# Side-chain swaps in a minibinder against a CENP-V/GFA domain-containing protein

The site on this CENP-V/GFA domain-containing protein mixes nonpolar side chains with polar groups and exposed backbone, spread over strands and loops. A binder has to fit this uneven surface while making up for the water it displaces.

Target sequence: MSEGGCYCGNVRYKSTGEPQAKALCHCKDCRKISGSTYSTNIIVPGDGLTWTKGTPKEHTVTADSGNPITSFFCGDCGSTMVRGGASFGDNKIIKVGTLDDPSAHEDAKPAVELYAKDRVSWVSSIGGAGQKVAMPNSDDM

Starting minibinder, 77 residues: SFVAMLAELSDKELEDAIAQDAKLIAAAEKGKKYRIKKSSKKVRRLLRMLNKQSVDKQFVNYAIMIDQYAARMAAKG

Computed backbone of the complex, before any changes:
């Protein structure tokens, strides 16, 4: 079980399911959403994620598939905490930086980097033997 | 569940599924269908299912497969 929330503390969540994946994403959407050159993510079962304080604001776009993708963020401080919607099926995507516990940050070490071809040149890849398997649009690491 | 389906795959089958899924996603980004290569019945069934999903869901499932494979390799020490 993991707990987290926004910068100002007005919106909080908990996630009771085990993370199913841990990933960085270097795509342009993730950059705009996070305000960073990549996002740091864990993928969890959506039915285990509940909002425990406040109500997040939602911003929905239509993916290329025609399915919605929704960002859940704090309307007061702007922190994006979770992404979801039909494009992700039964899963929710937690932004790792919004988790409370420093051990949860350490435990979220990515096993995969998505859109690695777009990684900016001054950011090093995350090392690990499990990441030598081919990744979309990238060389093995 | 997807994780449960992956648990039915041998390590070699999961490795094959990951390699082909990477190509499937690359094809889907170009608006093309991927032609599944020779593989076990379980792997072909999985890849046909993945081939029908949205690109965003395909990326989620790819990340899950990588995480499962990495966990298996770590368990082997």
């Amino acid at each position: 079980m993991s707990e987290g929330g926004c910068y100002c503390g007005n919106v909080r969540y908990k996630s009771t399911g085990e993370p199913q994946a841990k990933a960085l994403c270097h795509c342009k959407d993730c950059r705009k959403i996070s305000g960073s050159t990549y996002s740091t993510n864990i993928i969890v079962p959506g039915d285990g994620l509940t909002w425990t304080k406040g109500t997040p604001k939602e911003h929905t776009v239509t993916a290329d598939s025609g399915n919605p993708i929704t960002s859940f963020f704090c309307g007061d401080c702007g922190s994006t905490m979770v992404r979801g919607g039909a494009s992700f099926g039964d899963n929710k995507i937690i932004k790792v930086g919004t988790l409370d516990d420093p051990s949860a940050h350490e435990d979220a070490k990515p096993a995969v980097e998505l859109y690695a071809k777009d990684r900016v040149s001054w950011v090093s890849s995350i090392g690990g033997a499990g990441q030598k398997v081919a990744m979309p649009n990238s060389d093995d690491m | 569940s997807f994780v449960a389906m992956l648990a039915e795959l041998s390590d070699k089958e999961l490795e094959d599924a990951i390699a082909q899924d990477a190509k499937l996603i690359a094809a889907a980004e170009k608006g093309k269908k991927y032609r599944i290569k020779k593989s076990s019945k379980k792997v072909r069934r999985l890849l046909r299912m993945l081939n029908k999903q949205s690109v965003d869901k395909q990326f989620v499932n790819y990340a899950i497969m990588i995480d499962q494979y990495a966990a298996r390799m770590a368990a082997k020490g």

The binder meets the target mainly through its fourth helix, with smaller contributions from the first and second. Each mutant carries one swap and is compared with the incumbent, the best design so far. All structures and outcomes come from computation, and none is measured in the laboratory.

## Along the fourth helix

Swapping Asp67 to Ile gives a mutant that ranks far lower than the starting design. The aspartate rests against target Gln20 and Ala21, whereas the isoleucine mutant cannot be placed reliably on the target. A wholly nonpolar side chain of this size may suit the spot poorly, though there are no new contacts to confirm that.

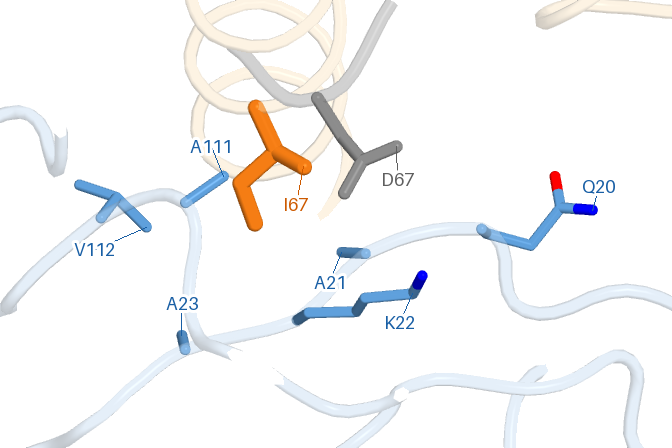
Asp67 to Ile near target Gln20 and Ala21, with the old side chain gray, the new one orange and target residues blue. Each close-up shows one of several predicted models, with close polar atoms joined by dashes; the text goes by what most predictions agree on, which may be fewer bonds.

Lys57 to Leu is predicted to boost binding, and this mutant becomes the incumbent. Leucine gives up the lysine's hydrogen bonds to target Asn91 and the Phe88 backbone, but keeps the main-chain hydrogen bond with target Ser87 and still lies against Phe88. Nonpolar contact with that aromatic residue appears to be worth more than the lost polar bonds.

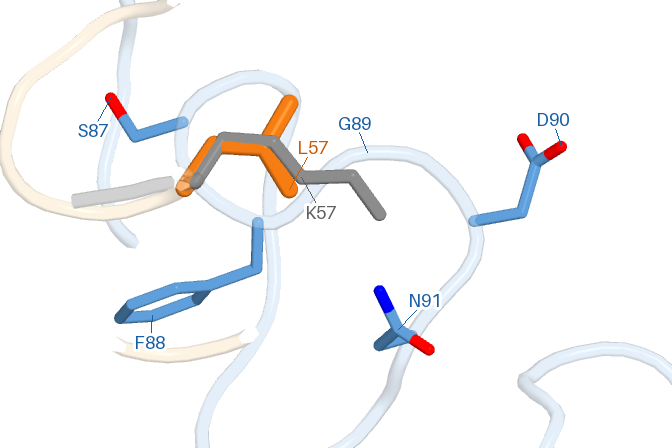
Lys57 to Leu beside target Ser87, Phe88 and Asn91.

Changing Tyr62 to Glu is expected to hurt. Tyrosine contacts target Val112 and Pro136 and hydrogen-bonds to the backbone of Ala134, while glutamate instead forms a salt bridge with target Lys132. Some contacts appear elsewhere, but binder Ile18 and Ile66 both lose target Val133. The charge pair probably cannot replace the surface that the ring covers.

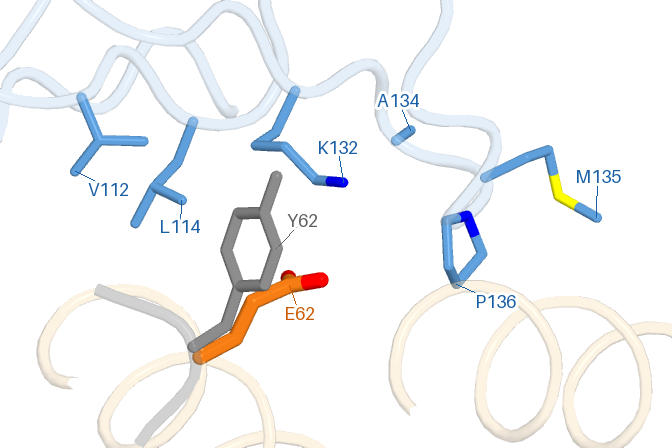
Tyr62 to Glu among target Val112, Lys132, Ala134 and Pro136.

The Ala63 to Trp mutant ranks far worse. Alanine only grazes target Ala21, Ile43 and Val112, and with tryptophan no dependable binding arrangement emerges. The alanine's light contact likely marks a place where the helix passes close to the target, with no room for an indole ring.

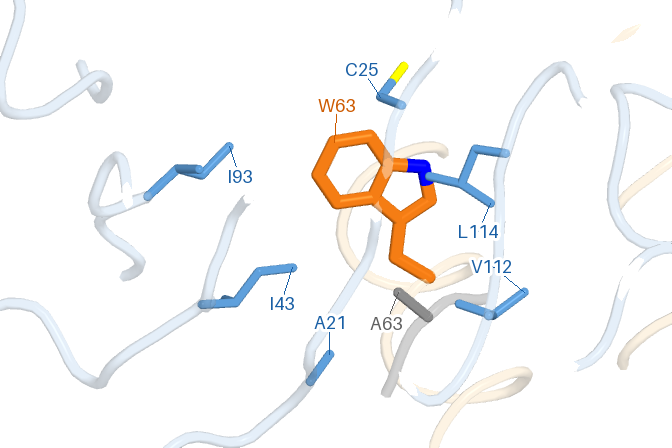
Ala63 to Trp facing target Ala21, Ile43 and Val112.

With Asp67 to Thr, the design ranks higher, and the swap is carried forward alongside Leu57. Threonine retains target Gln20 and Ala21, adds Ala111 and hydrogen-bonds to the backbone of Lys22. Binder Gln68 also gains a hydrogen bond to the target backbone at Gln20. Threonine plausibly fits because it is compact and pairs a methyl group with the hydroxyl that isoleucine lacks.

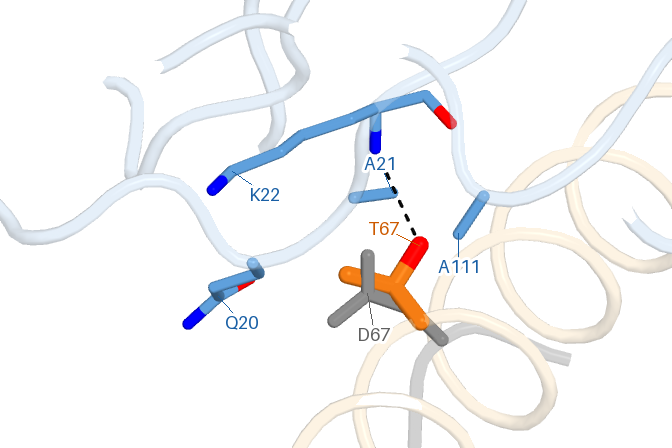
Asp67 to Thr with target Gln20, Ala21, Lys22 and Ala111.

Ala63 to Tyr is predicted to diminish binding sharply. In place of alanine's light contacts, tyrosine reaches target Leu114, and the binder shifts. Binder Asp56 gains a hydrogen bond to target Ser87 but leaves Phe88, while binder Phe59 and Val60 lose target Tyr115 and Asn91, respectively. The ring seems to lever the helix out of position.

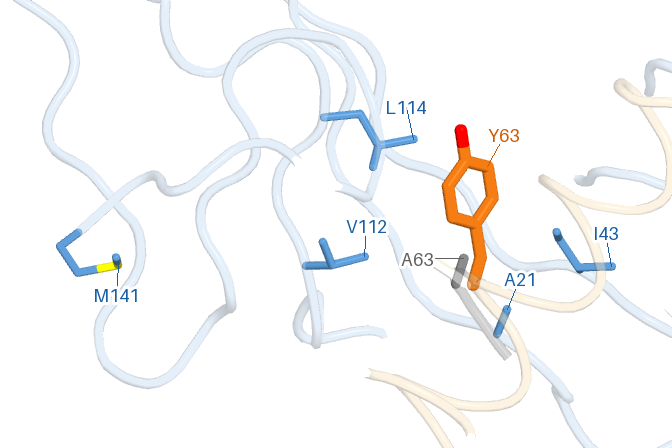
Ala63 to Tyr near target Ala21, Ile43, Val112 and Leu114.

## The second helix and the flanks of the fourth

Shortening Glu29 to Asp leaves the ranking about the same, so the incumbent stays. In the incumbent, this second-helix glutamate only brushes target Met135, and aspartate makes no lasting contact. The swap preserves the charge and apparently removes little of value.

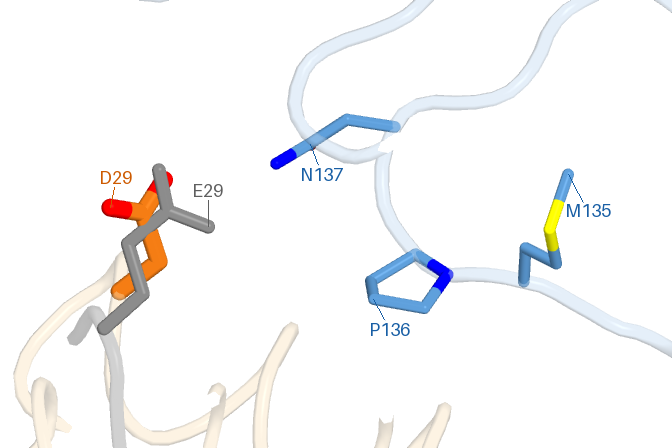
Glu29 to Asp near target Met135, Pro136 and Asn137.

The mutant carrying Tyr69 to Arg ranks lower. This fourth-helix tyrosine skims target Lys132, whereas arginine finds no stable partner, although binder Leu57 gains contact with target Gly89. The contacts do not explain the decline; repulsion between arginine and the nearby lysine is one possibility.

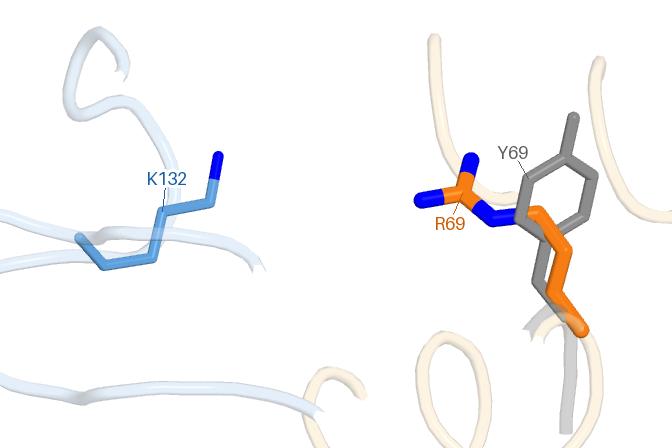
Tyr69 to Arg beside target Lys132.

Ile64 to Ser, also on the fourth helix, is expected to hurt binding. Isoleucine lies across target Gln20 and Ala21. Serine still touches Gln20 and hydrogen-bonds to its backbone, but no longer reaches Ala21. The result suggests that nonpolar coverage of this strand matters more here than an added hydrogen bond.

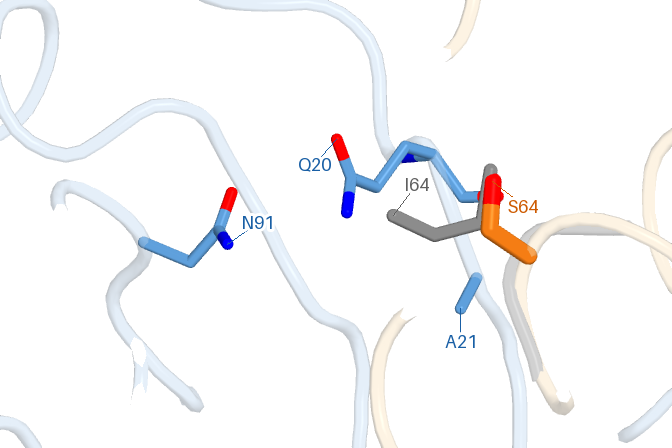
Ile64 to Ser next to target Gln20 and Ala21.

Swapping Ala22 to Ser makes little difference to the ranking and is not retained. Alanine, on the second helix, has no persistent contact with the target, and serine only just reaches target Val133 and Pro136. The position probably lies too far out for a hydroxyl to matter.

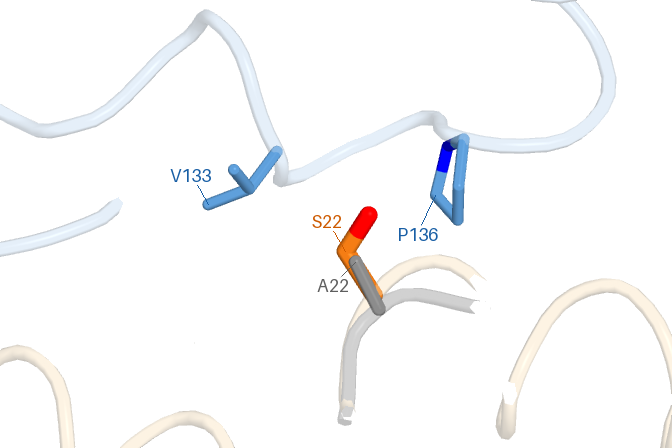
Ala22 to Ser near target Val133 and Pro136.

## The early turns of the fourth helix and the interface rim

Phe59 to Ile ranks better and joins Leu57 and Thr67 in the incumbent. Isoleucine keeps the phenylalanine's contacts with target Leu114 and Tyr115 and also engages Met135. Although smaller, the branched aliphatic side chain seems to nest among these residues more closely than a flat ring does.

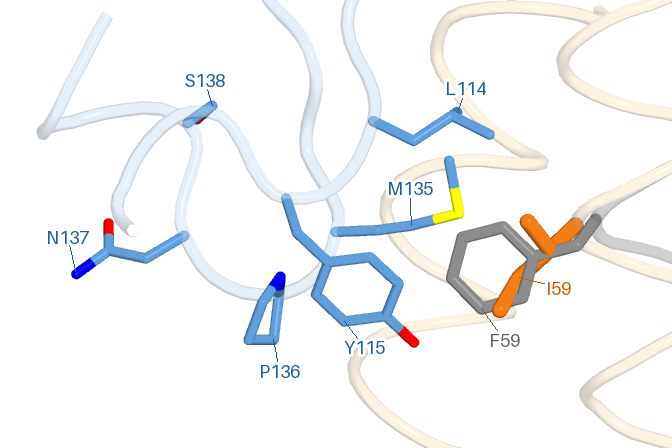
Phe59 to Ile among target Leu114, Tyr115 and Met135.

Enlarging Val60 to Leu is predicted to diminish binding. Leucine holds the valine's contacts with target Ile43, Phe88 and Asn91 and extends to Ile93. However, binder Ser54 loses its hydrogen bond to the backbone of target Ser87, and binder Asp56 parts from target Phe88. The longer side chain may gain its reach at the expense of the neighboring fit.

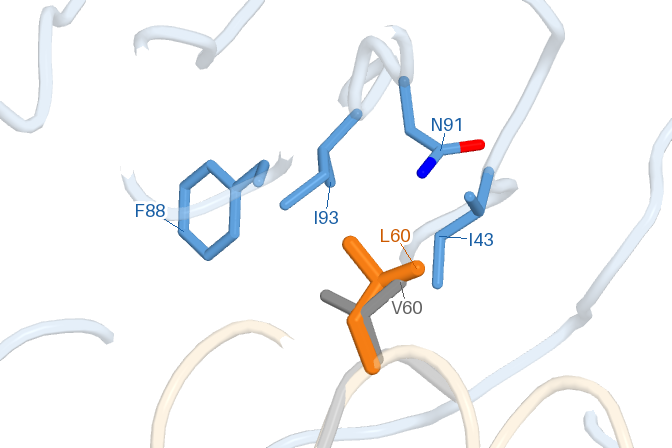
Val60 to Leu facing target Ile43, Phe88, Asn91 and Ile93.

The Ala22 to Glu mutant ranks about level with the incumbent, which keeps its alanine. Glutamate makes glancing contact with target Met135, where alanine has no regular partner. The bond from binder Ser54 to target Ser87 disappears here too, which suggests that its loss alone need not be costly.

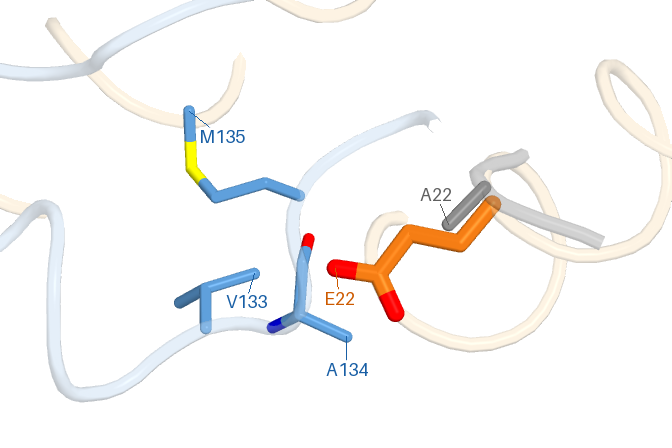
Ala22 to Glu near target Val133, Ala134 and Met135.

Changing Ala63 to Val ranks worse. Valine presses against target Ala21, Val112 and Leu114, making firmer contact than alanine does. Meanwhile, binder Ser54, Asp56 and Val60 lose their respective contacts with target Ser87, Phe88 and Asn91. Together with the tryptophan and tyrosine mutants, this points to a tight size limit that even valine exceeds.

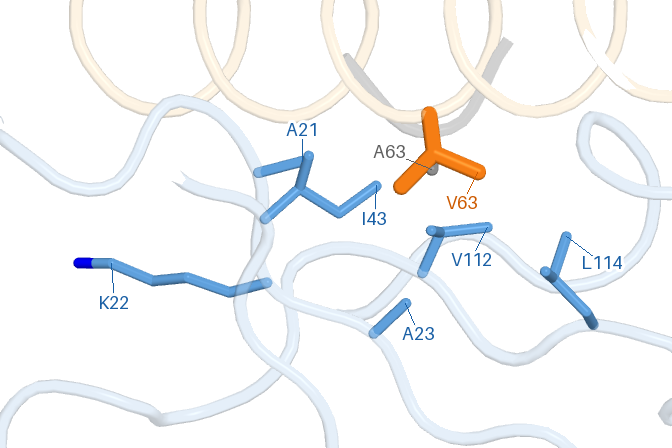
Ala63 to Val facing target Ala21, Val112 and Leu114.

Binding is expected to suffer from Leu57 to Glu. The main-chain hydrogen bond with target Ser87 survives, but the leucine's contacts with target Phe88 and Gly89 are gone. Because lysine, leucine and glutamate all make that bond, their differences likely arise from how well the side chain covers this loop.

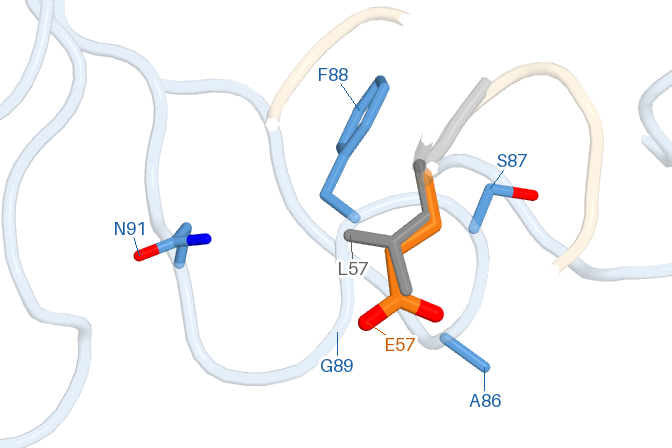
Leu57 to Glu beside target Ser87, Phe88 and Gly89.

Ile59 to Asp ranks lower than the incumbent. Aspartate touches and hydrogen-bonds to target Tyr115 and forms a salt bridge with Lys132, but gives up Leu114 and Met135. The binder also shifts, and its Ser54 loses the bond to target Ser87. The new polar pairings apparently do not repay the cost of placing a charge in a nonpolar patch.

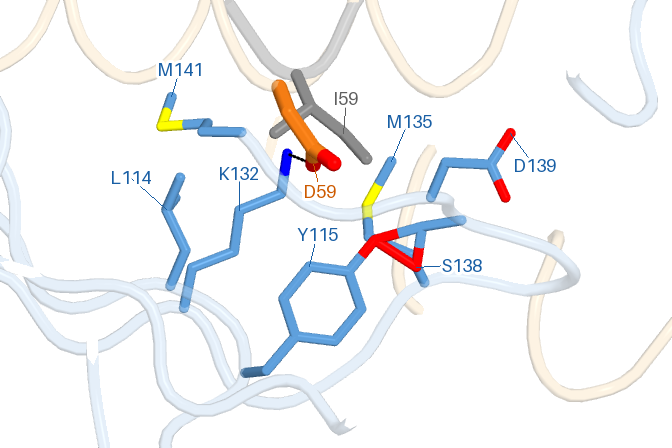
Ile59 to Asp among target Leu114, Tyr115, Lys132 and Met135.

For Ile59 to His, the prediction is diminished binding. Histidine stays against target Tyr115 but loses Leu114 and Met135, and binder Ser54 again lacks its bond to the target. Both polar replacements abandon the same nonpolar partners, supporting the inference that this position needs a hydrophobic side chain.

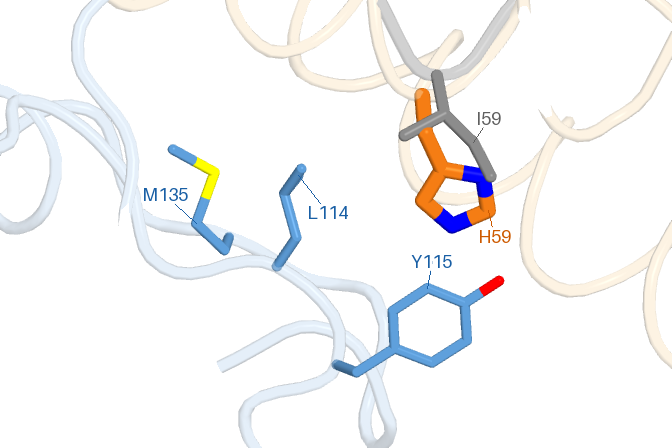
Ile59 to His with target Leu114, Tyr115 and Met135.

Gln68 to Lys, farther along the fourth helix, leaves the ranking essentially unchanged and is not adopted. Glutamine hydrogen-bonds to the backbone of target Gln20, and lysine also bonds to that residue, while binder Ile18 picks up target Val133. Either long hydrogen-bond donor seems adequate at this edge.

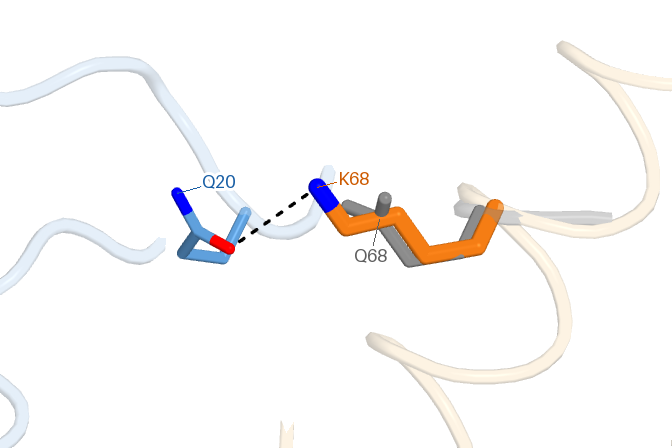
Gln68 to Lys beside target Gln20.

## The whole interface

The best design of the series combines Lys57 to Leu, Phe59 to Ile and Asp67 to Thr. It ranks far higher than the starting design, and its interface is predicted with confidence.

Final sequence: SFVAMLAELSDKELEDAIAQDAKLIAAAEKGKKYRIKKSSKKVRRLLRMLNKQSVDLQIVNYAIMITQYAARMAAKG

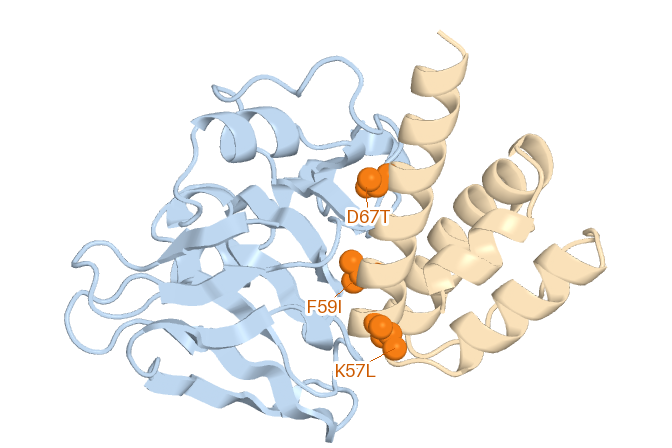
The final complex, with the target pale blue, the binder pale orange and the side chains that differ from the start as orange spheres.

The predictions favor a binder whose fourth helix presents closely fitted, mostly nonpolar side chains. Binder Leu57 covers target Phe88 and Gly89 while its backbone pairs with Ser87. Binder Ile59 sits among target Leu114, Tyr115 and Met135, and binder Val60 meets target Ile43, Phe88 and Asn91. Farther along, binder Ile64 covers target Gln20 and Ala21, and the small, neutral Thr67 supplies a hydrogen bond to the backbone of target Lys22. Tyrosine is preferred to the charged replacements tried at binder positions 62 and 69, whereas positions 22, 29 and 68 tolerate the swaps tested.

The predictions disfavor excess bulk, above all in place of binder Ala63, but also leucine at position 60 and the wholly nonpolar isoleucine at 67. They likewise disfavor polar or charged side chains at binder positions 57, 59 and 64, even when these bring a hydrogen bond or salt bridge.